Biochemist: Here are the two sequences.

Target, a Dabb family protein from Saccharopolyspora: MKHRVHPQDGEVLMTLQHVVAFRFGNEPTDDQLAEMRAGIESLTTIGEARTIRFGPDLTGQRTRGYSHLLLMEFDDEQSLQRYQRDPVHQRFAAWIAAHDVTLLVFDYHLDDRTIIWPKD

Starting nanobody, numbered sequentially like the target: QVQLVESGGGLVQAGDSLRLSCAASGRFLGDVIVAWFRQAPGKEREFVAAIFWSDGDTYYADSVRGRFTISKDNAKNTVNLRMNSLKSEDTAIYYCAAHDLGYGFYGLSPDDMQYWGQGTQVTVSS

Here is the predicted structure of the unmutated complex.
Amino acid sequence: MKHRVHPQDGEVLMTLQHVVAFRFGNEPTDDQLAEMRAGIESLTTIGEARTIRFGPDLTGQRTRGYSHLLLMEFDDEQSLQRYQRDPVHQRFAAWIAAHDVTLLVFDYHLDDRTIIWPKD
Amino acid sequence: QVQLVESGGGLVQAGDSLRLSCAASGRFLGDVIVAWFRQAPGKEREFVAAIFWSDGDTYYADSVRGRFTISKDNAKNTVNLRMNSLKSEDTAIYYCAAHDLGYGFYGLSPDDMQYWGQGTQVTVSS
Repeated sequence: MKHRVHPQDGEVLMTLQHVVAFRFGNEPTDDQLAEMRAGIESLTTIGEARTIRFGPDLTGQRTRGYSHLLLMEFDDEQSLQRYQRDPVHQRFAAWIAAHDVTLLVFDYHLDDRTIIWPKD
Repeated sequence: QVQLVESGGGLVQAGDSLRLSCAASGRFLGDVIVAWFRQAPGKEREFVAAIFWSDGDTYYADSVRGRFTISKDNAKNTVNLRMNSLKSEDTAIYYCAAHDLGYGFYGLSPDDMQYWGQGTQVTVSS
């Protein structure tokens, strides 16, 4: 497995992709969405994730009711585990429970075997 | 080895207040989240409120926010749920649950909780 990214060639470092989709039990208010975004921003203070990306679904088709996606990138499984055990993450998980949010979570490695580059 | 015992349930009228208590015994490895869940007949167990033991941070389901208050009493090793402005929709068996965060899990669904009390019935008549 390659551990480095050469940006010009599209190669990437081997990383763990943590993908989370959110489905609200009830239509969220604007205040609840702001609280969720603040909670996700607080996850940056944990210091384990290389990147955090979060946003709403654009098209609304075939979503199965999931409306928002969080993508996080970690060095490895140990980094993900430290993130999940962190007290800041624990508070975010409590917020999720308080707002009847269903999660779909998918974890996979990003490496040469999982990237399908477009060809001309 | 950890035991949770709820008390304070009963029959009340809509608009009344009621206070539930959860007494914990045993030892925890790390920080603890204590939560109340409730289950109405024919429904799934649902989250009501939670408190982190270490710093007292609290979280509430939207349906109870502003009406219910979760609190802790360090001296008695108890967690309390004060329920104001009760509605018939609040009728349920109320369960105290706890998770020892020293074991490293971080989800707060009913399936994530390690310890459960036996429940106490709250009935709100109109």

Where do they meet?

Structural biologist: All structures and outcomes here are computed, not measured. The site is helical. In the nanobody's CDR2, Asp55 and Asp57 form salt bridges with target Arg91, while Phe52 and Tyr59 lie against Arg91, Ala94 and their neighbours. CDR3 reaches target Gln84, Gln90, Ala94 and Ala97. In the framework, Phe47 rests on target Ala98 and Asp62 hydrogen-bonds to target Gln32.

Biochemist: Taking that as the baseline, what does Leu108Thr in CDR3 do?

Structural biologist: The modelled interface deteriorates. Leu108 covers target Ala94 and Ala97, and with threonine no reliable pose emerges. A shorter, polar side chain probably covers those methyl groups poorly.

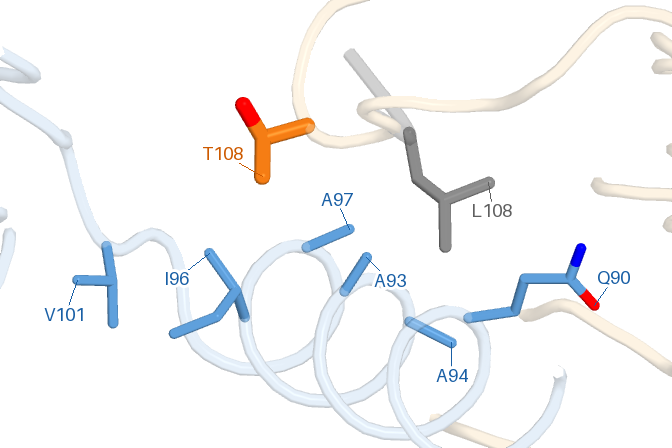
Leu108Thr overlaid on the baseline pose near target Ala93, Ala94 and Ala97, with the old side chain gray, the new one orange and target residues blue. Throughout, dashed lines are the polar contacts of just the one model drawn; the text goes by what most predictions agree on, which may be fewer bonds.

Biochemist: And Asp57Tyr, in CDR2?

Structural biologist: It scores far below the baseline. Tyrosine has no negative charge to pair with target Arg91, which may be why the nanobody's placement becomes uncertain.

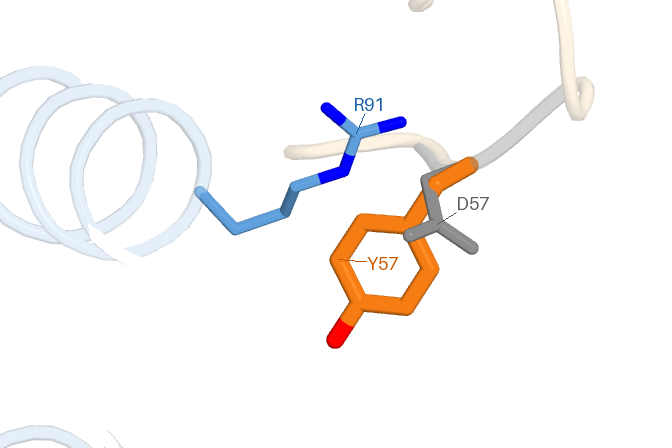
Asp57Tyr overlaid on the baseline pose beside target Arg91.

Biochemist: What about Tyr106Phe in CDR3?

Structural biologist: It scores about level with the baseline and is not adopted. Tyrosine rests against target Gln84, whereas phenylalanine only grazes Ala93. Neither the hydroxyl nor that packing appears essential.

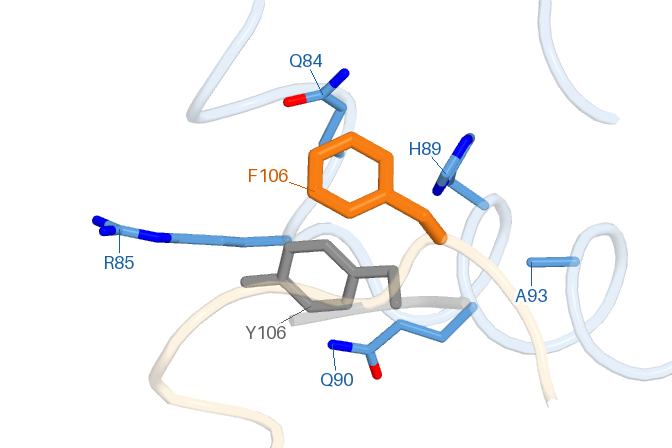
Tyr106Phe among target Gln84, Gln90 and Ala93.

Biochemist: How does Phe52Gly in CDR2 fare?

Structural biologist: It is expected to be a much weaker binder. The ring spans target Gln90, Arg91 and Ala94. Glycine removes it and the model finds no convincing pose, suggesting that the ring anchors the interface.

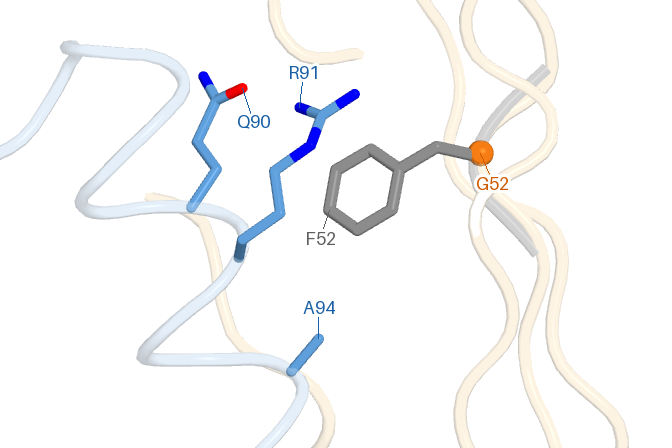
Phe52Gly overlaid on the baseline pose by target Gln90, Arg91 and Ala94.

Biochemist: Back in CDR3, Leu108Trp?

Structural biologist: That is predicted to destabilize the complex. Leucine's fit against target Ala94 and Ala97 gives way to an uncertain pose. Since both threonine and tryptophan fall short, the spot seems to suit a medium-sized hydrophobic side chain.

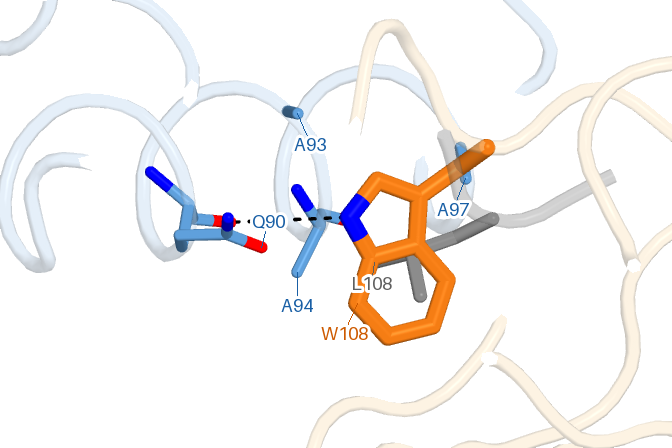
Leu108Trp near target Ala93, Ala94 and Ala97.

Biochemist: Suppose Asp57Tyr comes with Tyr59Phe, also in CDR2.

Structural biologist: The modelled interface deteriorates sharply, with no dependable pose. The salt bridge to target Arg91 is impossible, and the ring lying on Arg91, Ala94 and Trp95 loses its hydroxyl. Asp57Tyr is very costly alone, so this says little about Tyr59Phe.

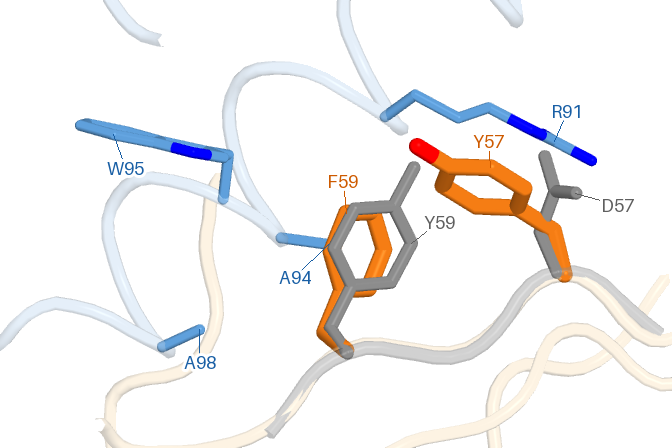
Asp57Tyr and Tyr59Phe overlaid on the baseline pose by target Arg91, Ala94 and Trp95.

Biochemist: What of Tyr106Pro with Leu108Val, both in CDR3?

Structural biologist: This candidate scores below the baseline. The original residues contact target Gln84, Ala94 and Ala97; their replacements cannot be placed with confidence. Valine may be too short to reach the alanines, but the mutations are not separated here.

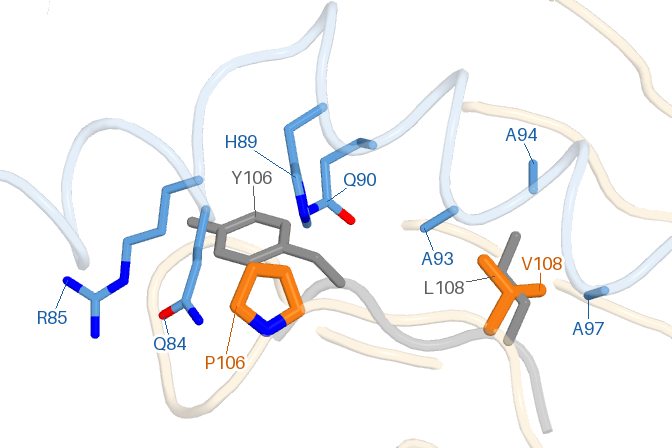
Tyr106Pro and Leu108Val near target Gln84, Ala94 and Ala97.

Biochemist: And the nanobody's His99Lys, in CDR3?

Structural biologist: It is expected to be a much stronger binder and becomes the baseline. Histidine has no consistent target contact, while lysine hydrogen-bonds to target Gln90, plausibly because its longer, flexible chain can reach the amide. Elsewhere, binder Asp62 gains a backbone-to-backbone hydrogen bond with target Ala98 and packs against the target's own His99. Binder Leu101 picks up target Pro87, though Leu108 loses Ala97. The benefit may therefore extend beyond the lysine itself.

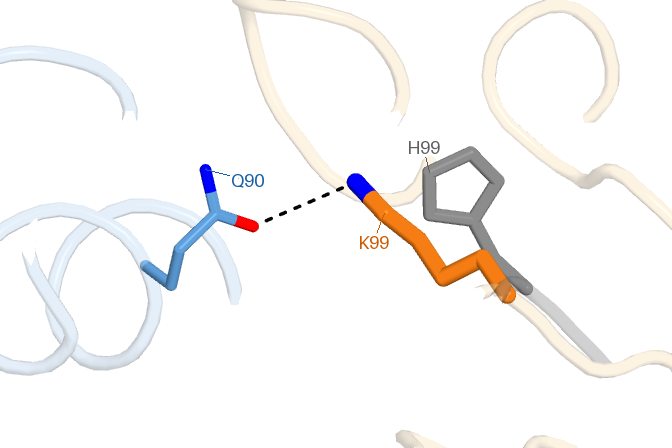
His99Lys beside target Gln90.

Biochemist: From there, what happens with Tyr59Gln in CDR2, plus Lys99Arg and Gly107Ser in CDR3?

Structural biologist: They are predicted to destabilize the complex greatly, and the pose is unresolved. Glutamine removes the ring lying on target Arg91, Ala94 and Trp95, arginine alters the donor to Gln90, and serine adds bulk where glycine skims Ala93. Any could contribute.

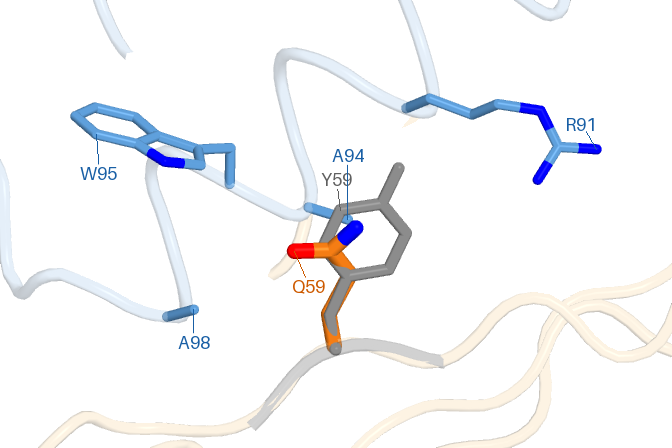
Tyr59Gln overlaid on the baseline pose by target Arg91, Ala94 and Trp95.

Biochemist: How about Ile33Leu in CDR1, with Phe52Tyr and Ser54Ala in CDR2?

Structural biologist: That scores far below the baseline, without a trustworthy pose. Binder Ile33 and Ser54 only brush target Gln90 and Arg91, respectively, while Phe52 is closely packed. An added hydroxyl might fit badly there, although nothing isolates it.

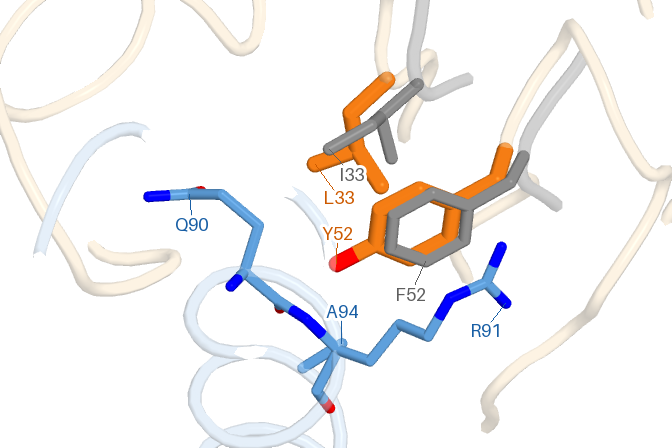
Ile33Leu and Phe52Tyr near target Gln90, Arg91 and Ala94.

Biochemist: Take Leu101Asn with Gly107Ser, in CDR3.

Structural biologist: The modelled interface deteriorates badly, and no clear binding arrangement emerges. Asparagine puts a polar amide where leucine lies against target Pro87 and Gln90. Serine again replaces the glycine near Ala93, perhaps restricting the loop. The cost could come from either.

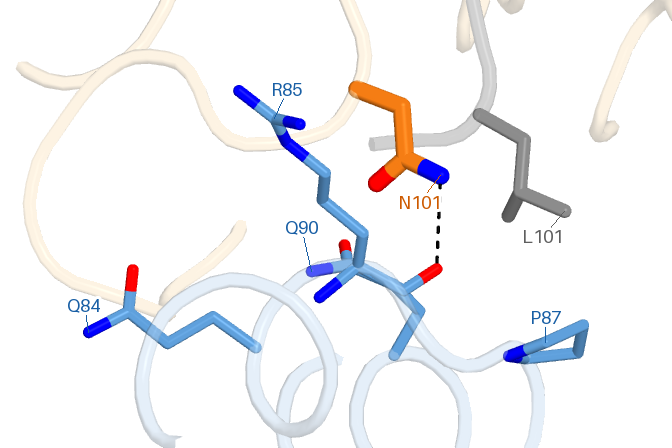
Leu101Asn near target Pro87 and Gln90.

Biochemist: And Leu101Pro, Gly102Ala and Tyr106Pro together in that loop?

Structural biologist: They score above the baseline and are carried forward. Binder Pro101 keeps the contact with target Gln90 but not Pro87, and Pro106 packs against both Gln84 and His89. Ala102 lacks glycine's faint contacts with target Arg85 and Gln90, and Lys99 loses its hydrogen bond. The contacts alone do not explain the gain; a stiffer loop might. Tyr106Pro is at least tolerated in this setting, where Leu108 is retained.

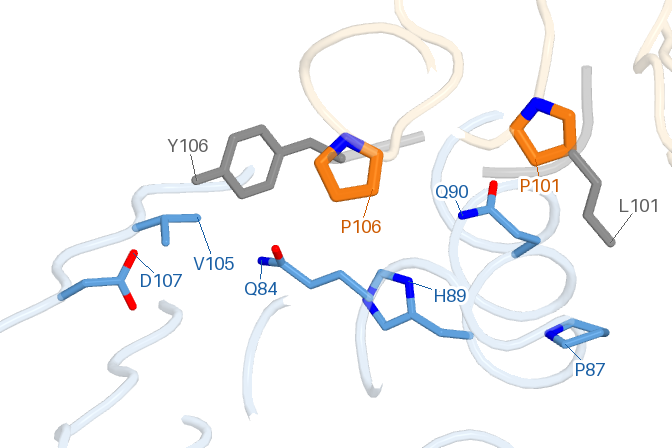
Leu101Pro and Tyr106Pro among target Gln84, Pro87, His89 and Gln90.

Biochemist: What do Asp57Glu in CDR2 and Phe105Gly in CDR3 do?

Structural biologist: They are predicted to stabilize the complex, and both join the baseline. Glutamate, like aspartate, packs against target Arg91 and forms a salt bridge with it. Binder position 105 trades a glancing contact with target Val105 for one with Gln90. Binder Ile33 now packs against target Gln90, Lys99 regains its hydrogen bond there, and the Ala102 backbone bonds to Arg85, while Pro106 leaves His89. Losing the ring may let the loop settle, but neither mutation can be credited alone.

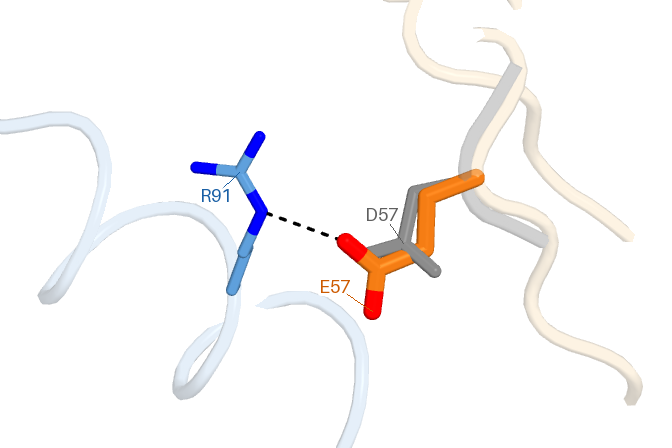
Asp57Glu beside target Arg91.

Biochemist: What about Phe52Leu in CDR2?

Structural biologist: It is expected to be a far weaker binder. Phenylalanine covers target Gln90, Arg91 and Ala94, but leucine makes only marginal contact with Pro87 and Arg91. Binder Asp62 also loses its hydrogen bond to target Gln32 and its packing against target His99. Hydrophobicity alone seems insufficient; the broad, flat ring probably matters.

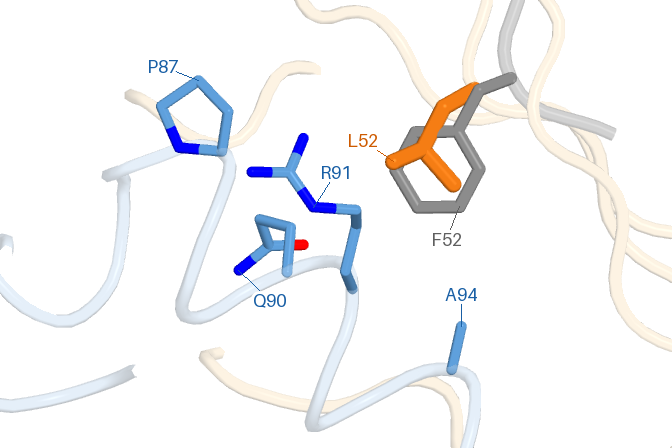
Phe52Leu among target Pro87, Gln90, Arg91 and Ala94.

Biochemist: And Ile33Phe, Glu57Lys and Lys99Arg, one in each CDR?

Structural biologist: That candidate scores far below the baseline. Lys57 puts positive charge beside target Arg91 in place of a salt bridge, so repulsion is a likely contributor. Phe33 also lacks isoleucine's packing against target Gln90, and Asp62 comes away from target His99. Arg99 keeps the hydrogen bond to Gln90, making it a less obvious cause.

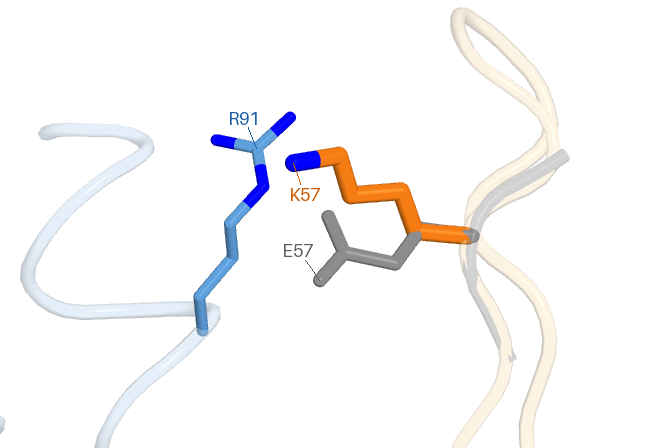
Glu57Lys beside target Arg91.

Biochemist: How does Glu57Asp in CDR2 fare with Ala102Asp and Pro106Phe in CDR3?

Structural biologist: The modelled interface deteriorates. Asp57 keeps the salt bridge to target Arg91 but loses the packing. Asp102 rests against target Arg85 without alanine's backbone hydrogen bond. Phe106 contacts target Gln84 and Arg85 but lacks proline's backbone hydrogen bond to Gln90. Binder Lys99 also loses its bond to Gln90, and Leu108 leaves Ala93. The new packing apparently fails to offset these losses.

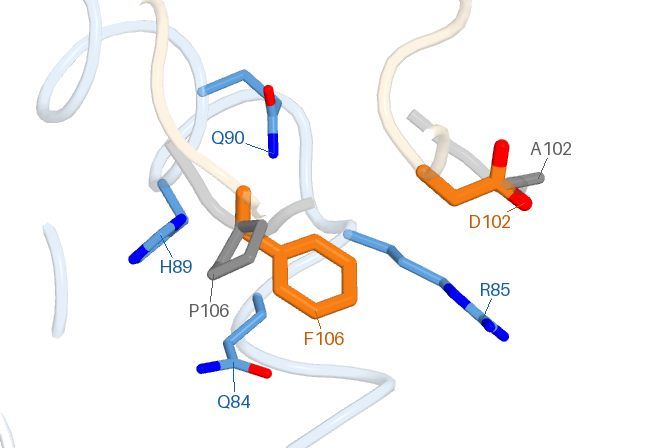
Ala102Asp and Pro106Phe near target Gln84, Arg85 and Gln90.

Biochemist: Which design is best overall?

Structural biologist: The one carrying Asp57Glu, His99Lys, Leu101Pro, Gly102Ala, Phe105Gly and Tyr106Pro. It scores far above the start, with a confidently predicted interface.

Final nanobody: QVQLVESGGGLVQAGDSLRLSCAASGRFLGDVIVAWFRQAPGKEREFVAAIFWSDGETYYADSVRGRFTISKDNAKNTVNLRMNSLKSEDTAIYYCAAKDPAYGGPGLSPDDMQYWGQGTQVTVSS

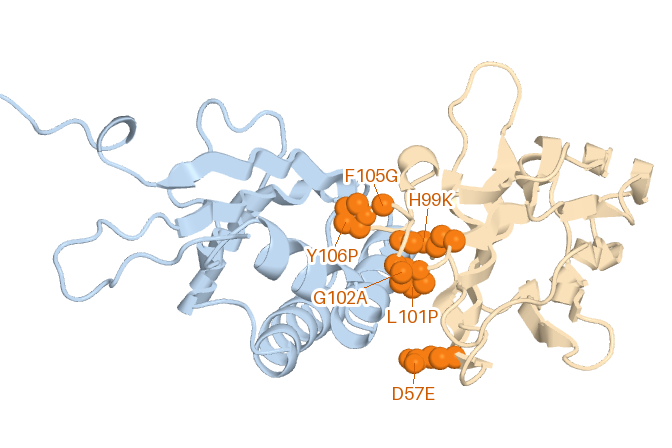
The final complex, with the target pale blue, the nanobody pale orange and side chains that differ from the start as orange spheres.

Biochemist: So what does this target want from a binder?

Structural biologist: The predictions favor negative charge beside target Arg91, from binder Asp55 and Glu57, and aromatic rings against the helix around Ala94, from Phe52 and Tyr59. They favor leucine at binder position 108, against target Ala93 and Ala94. Target Gln90 is a hub, accepting a hydrogen bond from Lys99, the clearest single gain, and contacting Ile33, Pro101 and Pro106. Those prolines, with Ala102 and Gly105, are supported only in combination. In the framework, Phe47 covers target Ala97 and Ala98, and Asp62 hydrogen-bonds to target Gln32, Ala98 and His99.

The predictions argue against shrinking Phe52, removing or reversing the charge at binder position 57, and making position 108 small and polar or very bulky. Replacing binder Tyr59 or Gly107 also looks risky, though that evidence comes only from combined mutations.